Antibody Fv design against a DUF1330 domain-containing protein

The starting design is an antibody Fv modelled against a DUF1330 domain-containing protein from Gammaproteobacteria, possibly just one domain of that protein. All structures and effects on binding described here come from a prediction model, and none has been measured in a laboratory.

Target sequence: MAAYAIVDVHIFDIADYLDYQQALGPLLREAGARYLARGGEFEVFAGHMQPERLIILEFPSHDRLRQFFQGDDYQALLPQQEACCRACVIGVSGLPEPTLP

Starting design: VH: DVQLQESGPSLVKPSQTLSLTCSVTGDSSSLQQWSWIRKFPGNRLEYMGFVSYNGETNYNPSLKSRISITRDTSKNQYYLDLNSVTTEDTATYYCANRTPSYWGQGTLVTVSA VL: DIVLTQSPATLSVTPGNSVSLSCRASQSVAKSLHWYQQKSHESPRLLIKYGTKRHSGIPSRFSGSGSGTDFTLSINSVETEDFGMYFCQQVRGNHYTFGGGTKLEIK

A model of the two together, with the target as the first chain:
């Protein structure tokens, strides 16, 4: 059952953010993650949400998502992340996959 | 690109407040955190602190009782106030972004009676 | 505070030769270390970010290596424009600190 990281990012320094993304990419690939949305155009249709840059990542499972964000490799990048942006990250489980015969 | 320029007095008396202005010109839209760094005689650099886009600050613990870094977004300027200076505060003061990757030209401030 | 110790304090080199500058941290900073150059009468210039990442516009003769507590800036085939001061900076902690610097001078 896939799981999703929904990320809202405020960028302080665009050049440093790009460097951070280059460091993050290999770690995401190793975790089996893929981008479903990556800073695309968004609209707020109701409520008082004020997102800035939205990212949706799909992981193979919630356990894999949790292991990534709690893992040593991601944690080691946090000083670099914090110097270039502020990120809010939530993980949510997807729906059960269809049963295959 | 981005240019930073310090301005303010070159001479300050002990016990007074050192006040400097950093003027930011060019396309600074990619940068939202601004810092002050100083270089003492003898080539020692000290990171003094920074101010973020929302007014939050991060100060060097050794300066936290004396330092204030503020921002005026309408003027594209930010400021350093260092209270109760002594001759030990004589240094070249640089404004910069947080990293820093952009630096002003620096301004020498002498603290002398 | 994380203390950064740079060595040697002064390094004399003939242009064309290669050099290595050392920065040692009092505790691990992982890869959160930057290198700067400051020539006479100029502001500091960022060379290397996060141990190994060359900043935009920096010549390829500059390279950085190391992690944890031991870091090295290498200059392959020093040019006359490279003489000046070199500083390391840690950005791991809540308070950034600089090393004492290494002066690179002509032999």
């Amino acid at each position: 059952m896939a799981a999703y990281a929904i990320v809202d990012v405020h960028i302080f320094d665009i050049a440093d953010y790009l460097d951070y993304q280059q460091a993050l990419g290999p770690l995401l690939r190793e975790a089996g993650a893929r981008y479903l949305a990556r800073g695309g155009e968004f609209e707020v249709f109701a409520g008082h949400m004020q997102p800035e840059r939205l990212i949706i990542l799909e992981f193979p499972s919630h356990d894999r998502l949790r292991q990534f964000f709690q893992g040593d490799d991601y944690q080691a990048l946090l000083p670099q992340q914090e110097a270039c942006c502020r990120a809010c990250v939530i993980g949510v489980s997807g729906l059960p996959e269809p049963t295959l015969p | 690109d981005v240019q930073l320029q310090e301005s303010g007095p070159s001479l300050v008396k002990p016990s007074q407040t050192l006040s400097l202005t950093c003027s930011v010109t060019g396309d600074s839209s990619s940068l939202q955190q601004w810092s002050w760094i100083r270089k003492f005689p003898g080539n020692r650099l000290e990171y003094m602190g920074f101010v973020s886009y929302n007014g939050e600050t991060n100060y060097n613990p050794s300066l936290k009782s004396r330092i204030s870094i503020t921002r005026d977004t309408s003027k594209n300027q930010y400021y350093l106030d260092l209270n109760s200076v002594t001759t030990e505060d004589t240094a070249t003061y640089y404004c910069a972004n947080r990293t820093p990757s952009y630096w002003g030209q620096g301004t020498l401030v002498t603290v002398s009676a | 505070d994380i203390v950064l110790t740079q060595s040697p304090a002064t390094l004399s080199v003939t242009p064309g030769n290669s050099v290595s500058l050392s920065c040692r941290a009092s505790q691990s900073v992982a890869k959160s270390l930057h290198w700067y150059q400051q020539k006479s009468h100029e502001s500091p210039r960022l060379l290397i970010k996060y141990g190994t990442k060359r900043h935009s516009g920096i010549p390829s003769r500059f390279s950085g290596s190391g992690s944890g507590t031991d870091f090295t800036l290498s200059i392959n085939s020093v040019e006359t424009e490279d003489f000046g001061m070199y500083f390391c900076q840690q950005v791991r902690g809540n308070h950034y600190t600089f090393g004492g610097g290494t002066k690179l001078e002509i032999k």

Binder residues carry the prefix H: for the heavy chain or L: for the light chain, and target residues have none. Numbering runs sequentially along each chain.

CDR-H1 lies along the target's Phe12 loop and the start of the next helix. H:Ser30 and H:Gln32 form backbone-to-backbone hydrogen bonds with Ile14 and Phe12 respectively, and H:Gln32 also bonds to His10. H:Leu31 rests against Asp13, and H:Gln33 against Phe12. In CDR-H2, H:Tyr53 covers His10 and Phe12 and hydrogen-bonds to Arg86, which also forms a salt bridge with H:Glu56. In CDR-H3, H:Arg98 bonds to the Glu82 backbone and leans on Ala83, while H:Thr99 bonds to Asp16.

The light chain meets helical surface. The framework residue L:Lys49 forms salt bridges with Asp16 and Asp19. In CDR-L2, L:Lys53 pairs with Asp19 and bonds to Gln22, and L:Tyr50 lies against Gln80. Each candidate is made from the best design so far and compared with it.

1. H:L31R, H:Y53R and H:R98K together are predicted to impair binding greatly. The model cannot place this candidate with confidence, so only the old contacts offer clues. Arginine at H:31 might suit Asp13, but at H:53 it replaces the ring over His10 and Phe12 with a positive charge near Arg86. Lysine at H:98 may also be less able to bond to the Glu82 backbone. The starting design is kept.

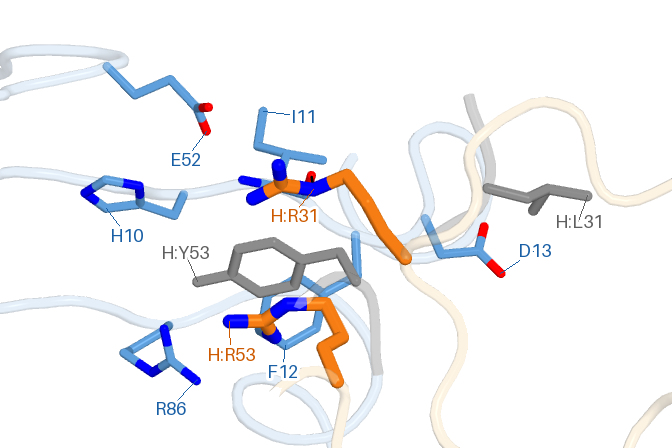
H:Y53R and H:L31R near His10, Phe12, Asp13 and Arg86, with old side chains in gray, new ones in orange and target residues in blue. Only one of the repeated predictions is pictured each time, with dashes for its possible hydrogen bonds; only those that persist from model to model count as bonds in the text.

2. With L:Y50I, L:R92K and L:Y96I, the candidate is expected to be a much weaker binder, and it is set aside. No reliable pose emerges. In CDR-L3, L:Arg92 and L:Tyr96 only graze Pro79 and Ala83, whereas L:Tyr50 has a firm contact with Gln80. Losing that broad ring is a plausible cause, though the changes are not tested separately.

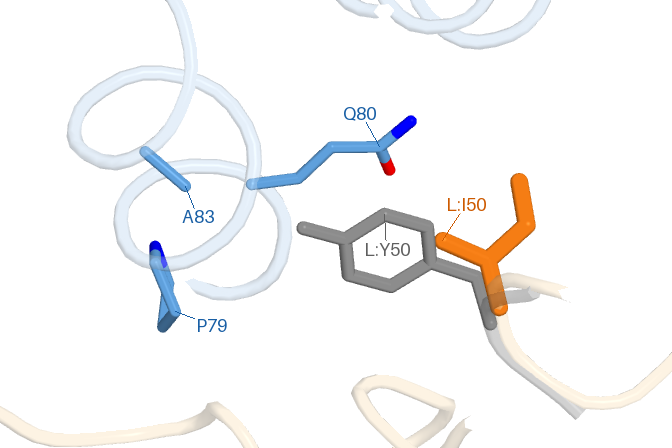
L:Y50I near Pro79, Gln80 and Ala83, with the candidate laid onto the earlier design's pose.

3. Computed binding goes down sharply with L:K49E and L:Y50F, so neither is kept. The binder's placement is again uncertain. Phenylalanine retains the ring that meets Gln80 and loses only a hydroxyl. Glutamate is the more drastic change, putting negative charge where lysine pairs with Asp16 and Asp19, so repulsion is the likelier explanation.

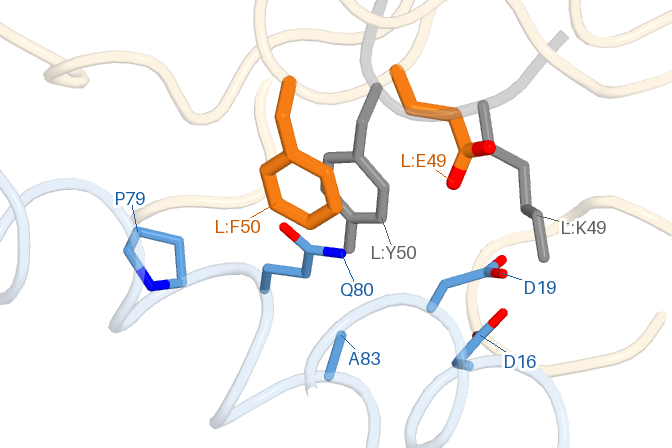
L:Y50F and L:K49E with target residues Asp16, Asp19 and Gln80.

4. The combination of H:Q33E, H:S101R and L:S32N is computed to be favorable. H:Ser101 in CDR-H3 has no steady contact, but arginine there forms salt bridges with Asp13 and Asp16. In CDR-L1, L:Ser32 only brushes Pro79, while asparagine rests against it and hydrogen-bonds to the Ala76 backbone. H:Glu33 keeps the contact with Phe12. Elsewhere, H:Tyr53 settles against Arg86 and L:Lys49 loses its bridge to Asp16. The new polar contacts probably outweigh that loss, although no single change can be credited. This becomes the best design so far.

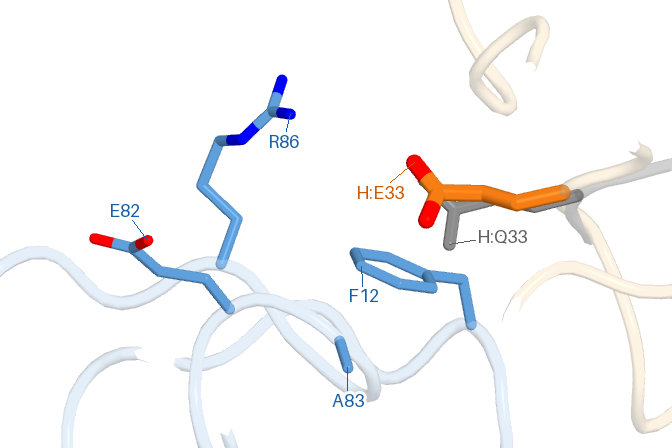
H:Q33E among Phe12, Glu82, Ala83 and Arg86.

5. H:Q32R, L:H55F and L:R92K make a candidate that is less likely to bind, by the model. H:Arg32 keeps the Phe12 contacts and trades the His10 hydrogen bond for a bond to the Ile11 backbone and a salt bridge with Glu52. L:Lys49 regains Asp16, and L:55 has no steady contact in either form. L:Arg92, which by now lies against Pro79, gives way to a lysine that hardly reaches it. The contacts do not clearly explain the decline, but they show that added salt bridges are no guarantee of improvement. The changes are dropped.

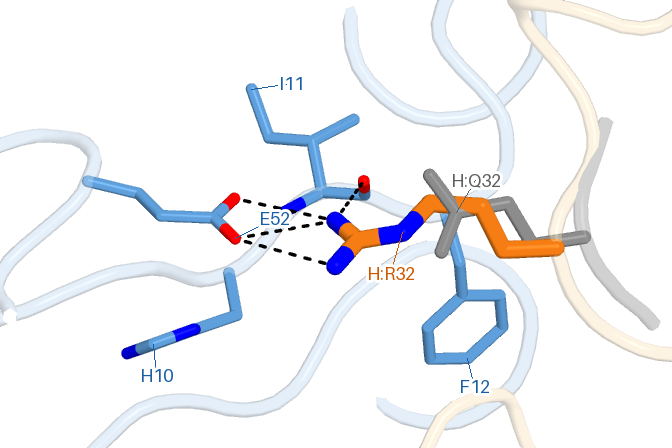
H:Q32R beside His10, Ile11, Phe12 and Glu52.

6. H:N54I, H:N97D and L:Y50I are computed to be strongly unfavorable and are not carried forward. The model finds no dependable pose. H:Asn54 has no steady contact to lose, but H:Asn97 sits just within reach of Asp13, where another carboxylate could be repelled. The L:Tyr50 ring against Gln80 is also removed, as in candidate 2, both times alongside other changes.

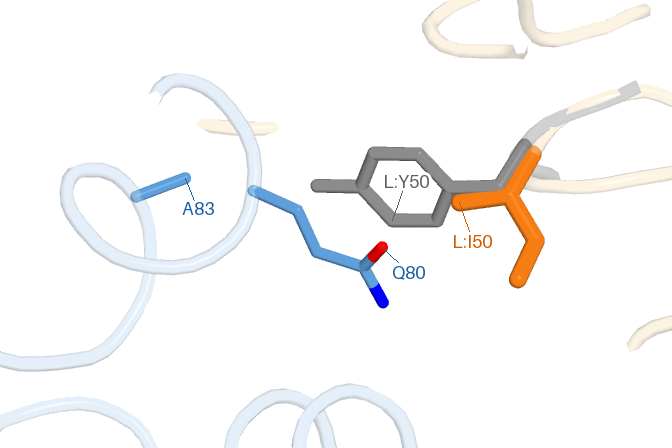
L:Y50I near Gln80 and Ala83, with the candidate overlaid on the earlier design's pose.

7. The pair H:R101K and L:R92L is predicted to impair binding, leaving candidate 4 in place. The resulting pose is too uncertain to read. Lysine preserves the charge at H:101, but may span Asp13 and Asp16 less well than arginine's broad guanidinium group. Leucine also replaces the arginine that lies against Pro79, so either change could be responsible.

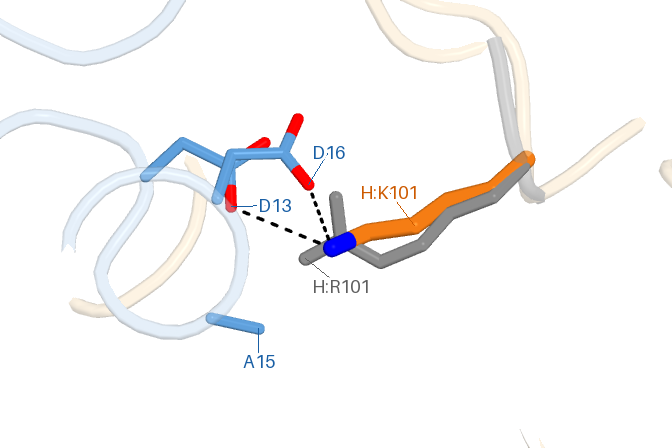
H:R101K near Asp13, Ala15 and Asp16.

8. Computed binding goes up with H:L31I and H:P100L. Leucine at H:31 rests against Asp13, whereas isoleucine only skims Phe12 and Asp13. H:100 makes no steady contact before or after, but its neighbor H:Thr99 now sits snugly against Asp16. Removing proline may let CDR-H3 settle differently, though the direct contacts explain little. Both changes enter the best design so far.

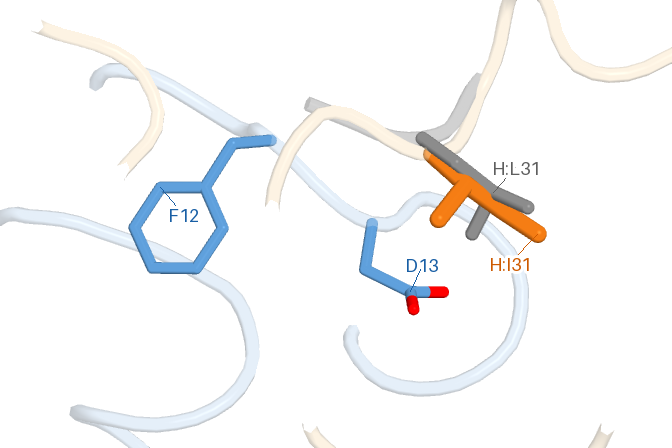
H:L31I next to Phe12 and Asp13.

9. H:S30D with H:Q32G leaves predicted binding about the same. H:Asp30 keeps serine's backbone bond and close contact with Ile14. H:Gly32 gives up glutamine's hydrogen bond to His10 and its packing against Phe12, yet retains the backbone bond to Phe12. This suggests that the stretch holds on largely through its main chain. Candidate 8 remains the best design so far.

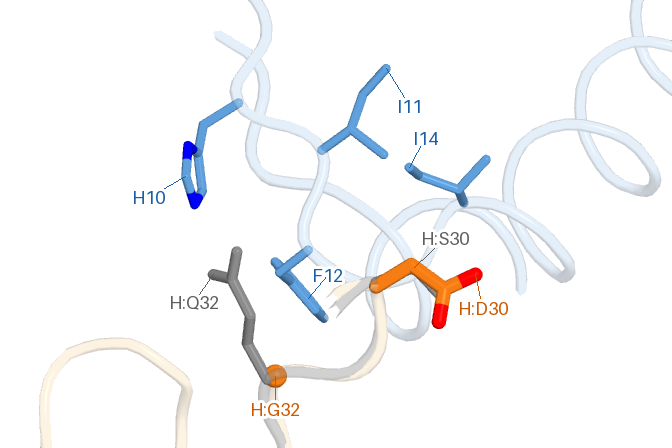
H:S30D and H:Q32G along His10, Ile11, Phe12 and Ile14.

10. The candidate carrying H:Q32G, H:T57A and L:H95P is expected to be a stronger binder. Glycine again keeps only the backbone bond to Phe12. Neither H:57 in CDR-H2 nor L:95 in CDR-L3 touches the target steadily, before or after. The contacts do not account for the gain, which may come from loop shape. All three changes are carried forward in the new best design so far.

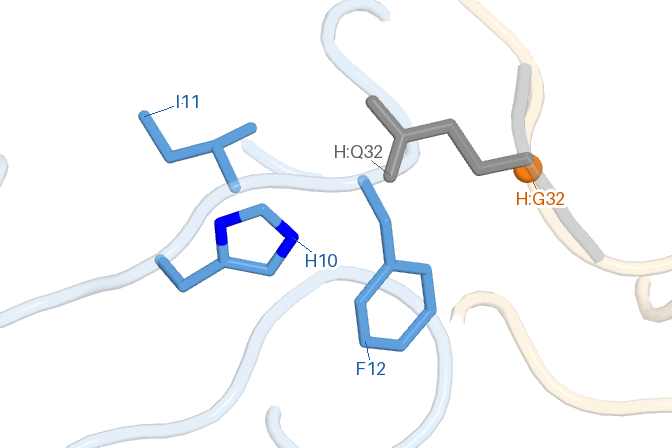
H:Q32G beside His10, Ile11 and Phe12.

11. With H:E33V, H:Y53R and L:N32L, the Fv is far less likely to bind, by the model. It adopts a different pose. H:Val33 meets Pro79 and Glu82 instead of Phe12. H:Arg53 loses tyrosine's packing against His10, Phe12 and Arg86, and brings its positive charge close to that of Arg86. L:Leu32, whose side chain cannot hydrogen-bond to Ala76, lies against Leu27 and Leu77. Charge repulsion and lost anchoring points may together drive the shift. The candidate is discarded.

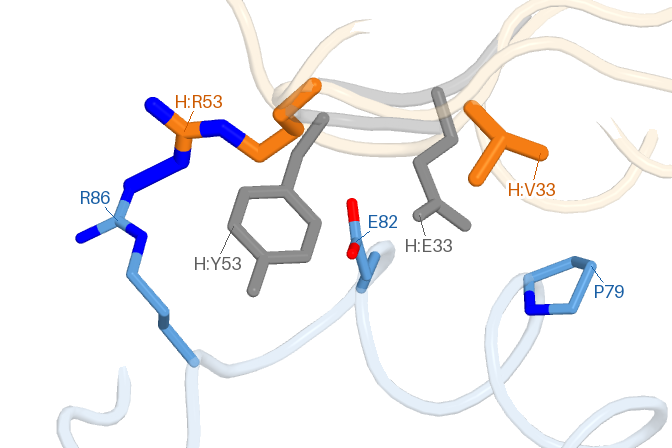
H:Y53R and H:E33V near Pro79, Glu82 and Arg86, with the old binder laid onto the new pose.

12. H:S30I, H:I31A and H:R101S are predicted to impair binding severely and are left behind. H:Ile30 loses hold of Ile14, H:Ala31 only grazes Phe12, and H:Ser101 reaches neither Asp13 nor Asp16. The bonds from H:Gly32 to Phe12 and L:Lys53 to Gln22 also disappear, as does the packing of H:Thr99 against Asp16. A new hydrogen bond from H:Ser52 to Arg86 and a restored bridge from L:Lys49 to Asp16 apparently cannot offset losing both the backbone pairing and the arginine.

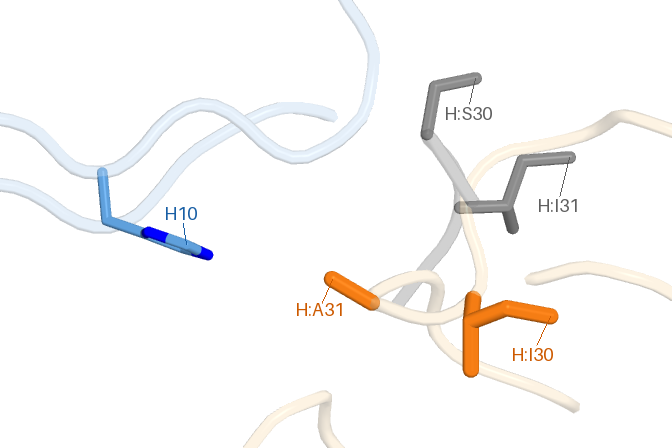
H:S30I and H:I31A with His10, with the old binder overlaid on the new pose.

13. H:S30K and L:N32F send computed binding steeply down, and the best design so far stands. No trustworthy pose is found. Phenylalanine cannot replace asparagine's hydrogen bond to Ala76 and may crowd Pro79. A long lysine could also disturb the backbone pairing with Ile14, which the short serine and aspartate both maintain.

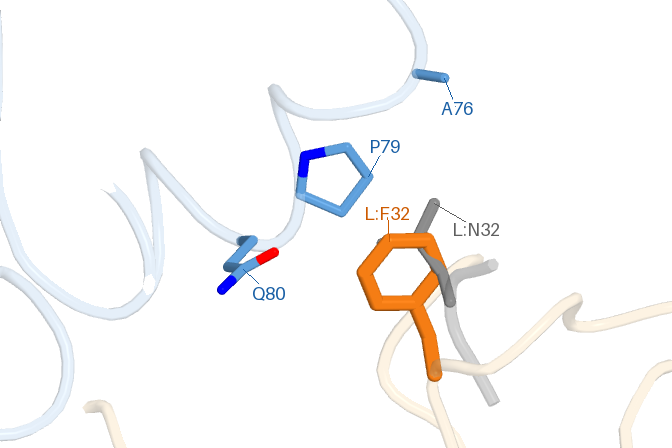
L:N32F near Ala76, Pro79 and Gln80.

14. The changes H:E33G and L:K53N are computed to be highly unfavorable, so neither is adopted. Glycine has no side chain to lay against Phe12. Asparagine, shorter than lysine and uncharged, loses both the Asp19 salt bridge and the Gln22 hydrogen bond. H:Ser30 also loses its backbone bond to Ile14. L:Arg92 gains contact with Ala76, but that seems small compensation for loosening both chains.

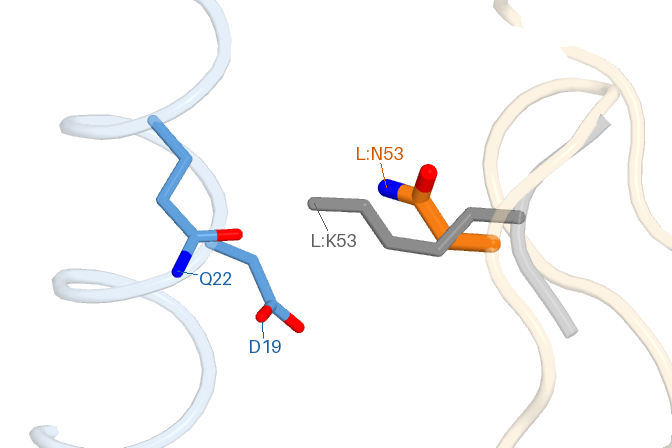
L:K53N with Asp19 and Gln22.

15. L:K49N with L:V91F is expected to give a much weaker binder. L:Asn49 only brushes Asp19, where lysine forms a salt bridge, and H:Arg101 loses its bridge to Asp13. In CDR-L3, phenylalanine presses against Pro79 and Gln80, whereas valine scarcely reaches Pro79. The extra packing does not appear to repay the lost charge pairs, and the ring may itself nudge the binder out of place. The changes are not kept.

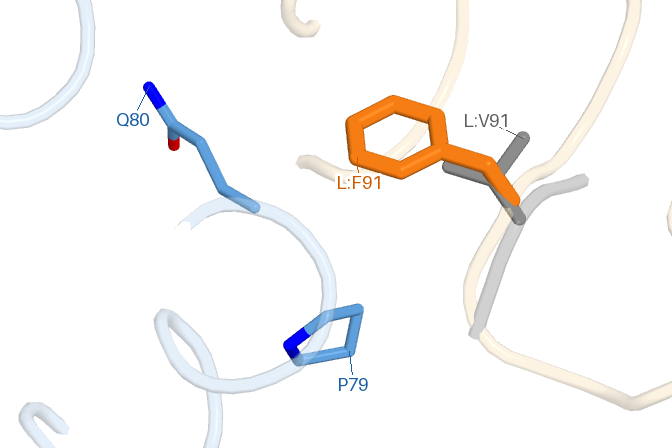
L:V91F beside Pro79 and Gln80.

Candidate 10 is the best design overall. It carries H:L31I, H:Q32G, H:Q33E, H:T57A, H:P100L, H:S101R, L:S32N and L:H95P. It is predicted to bind far better than the starting design, and the model has moderate confidence in its interface.

Final design: VH: DVQLQESGPSLVKPSQTLSLTCSVTGDSSSIGEWSWIRKFPGNRLEYMGFVSYNGEANYNPSLKSRISITRDTSKNQYYLDLNSVTTEDTATYYCANRTLRYWGQGTLVTVSA VL: DIVLTQSPATLSVTPGNSVSLSCRASQSVAKNLHWYQQKSHESPRLLIKYGTKRHSGIPSRFSGSGSGTDFTLSINSVETEDFGMYFCQQVRGNPYTFGGGTKLEIK

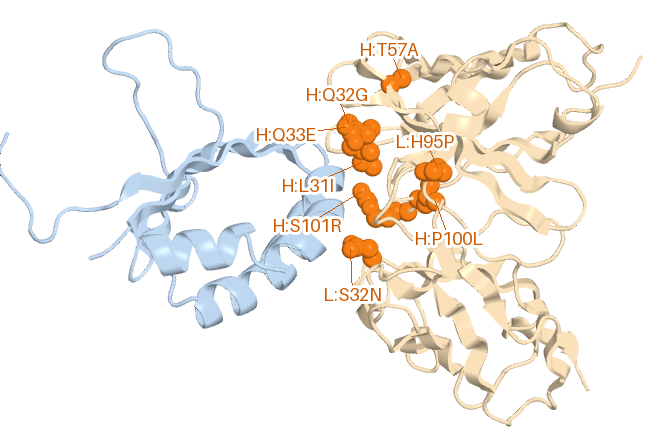
The whole final complex, with the target in pale blue, the binder in pale orange and side chains that differ from the start as orange spheres.

For this target, the predictions favor long, positively charged side chains facing the acidic patch: H:Arg101 at Asp13 and Asp16, and L:Lys49 and L:Lys53 at Asp19, with the latter also reaching Gln22. They favor a CDR-H1 backbone paired with Phe12 and Ile14, with a small polar residue at H:30. Glycine suffices at H:32, while H:33 appears to need a side chain, such as glutamate or glutamine, against Phe12. Tyrosine suits H:53, over His10, Phe12 and Arg86, and L:50, against Gln80. L:Asn32 and H:Arg98 supply hydrogen bonds to the backbone of Ala76 and Glu82 respectively, and H:Thr99 supplies one to Asp16.

Because every candidate combines changes, the cautions are inferences. The predictions argue against negative charge near the aspartates, shorter replacements for the basic residues that meet them, positive charge at H:53 beside Arg86, loss of either tyrosine, larger residues at H:30, and bulky hydrophobic side chains at L:32.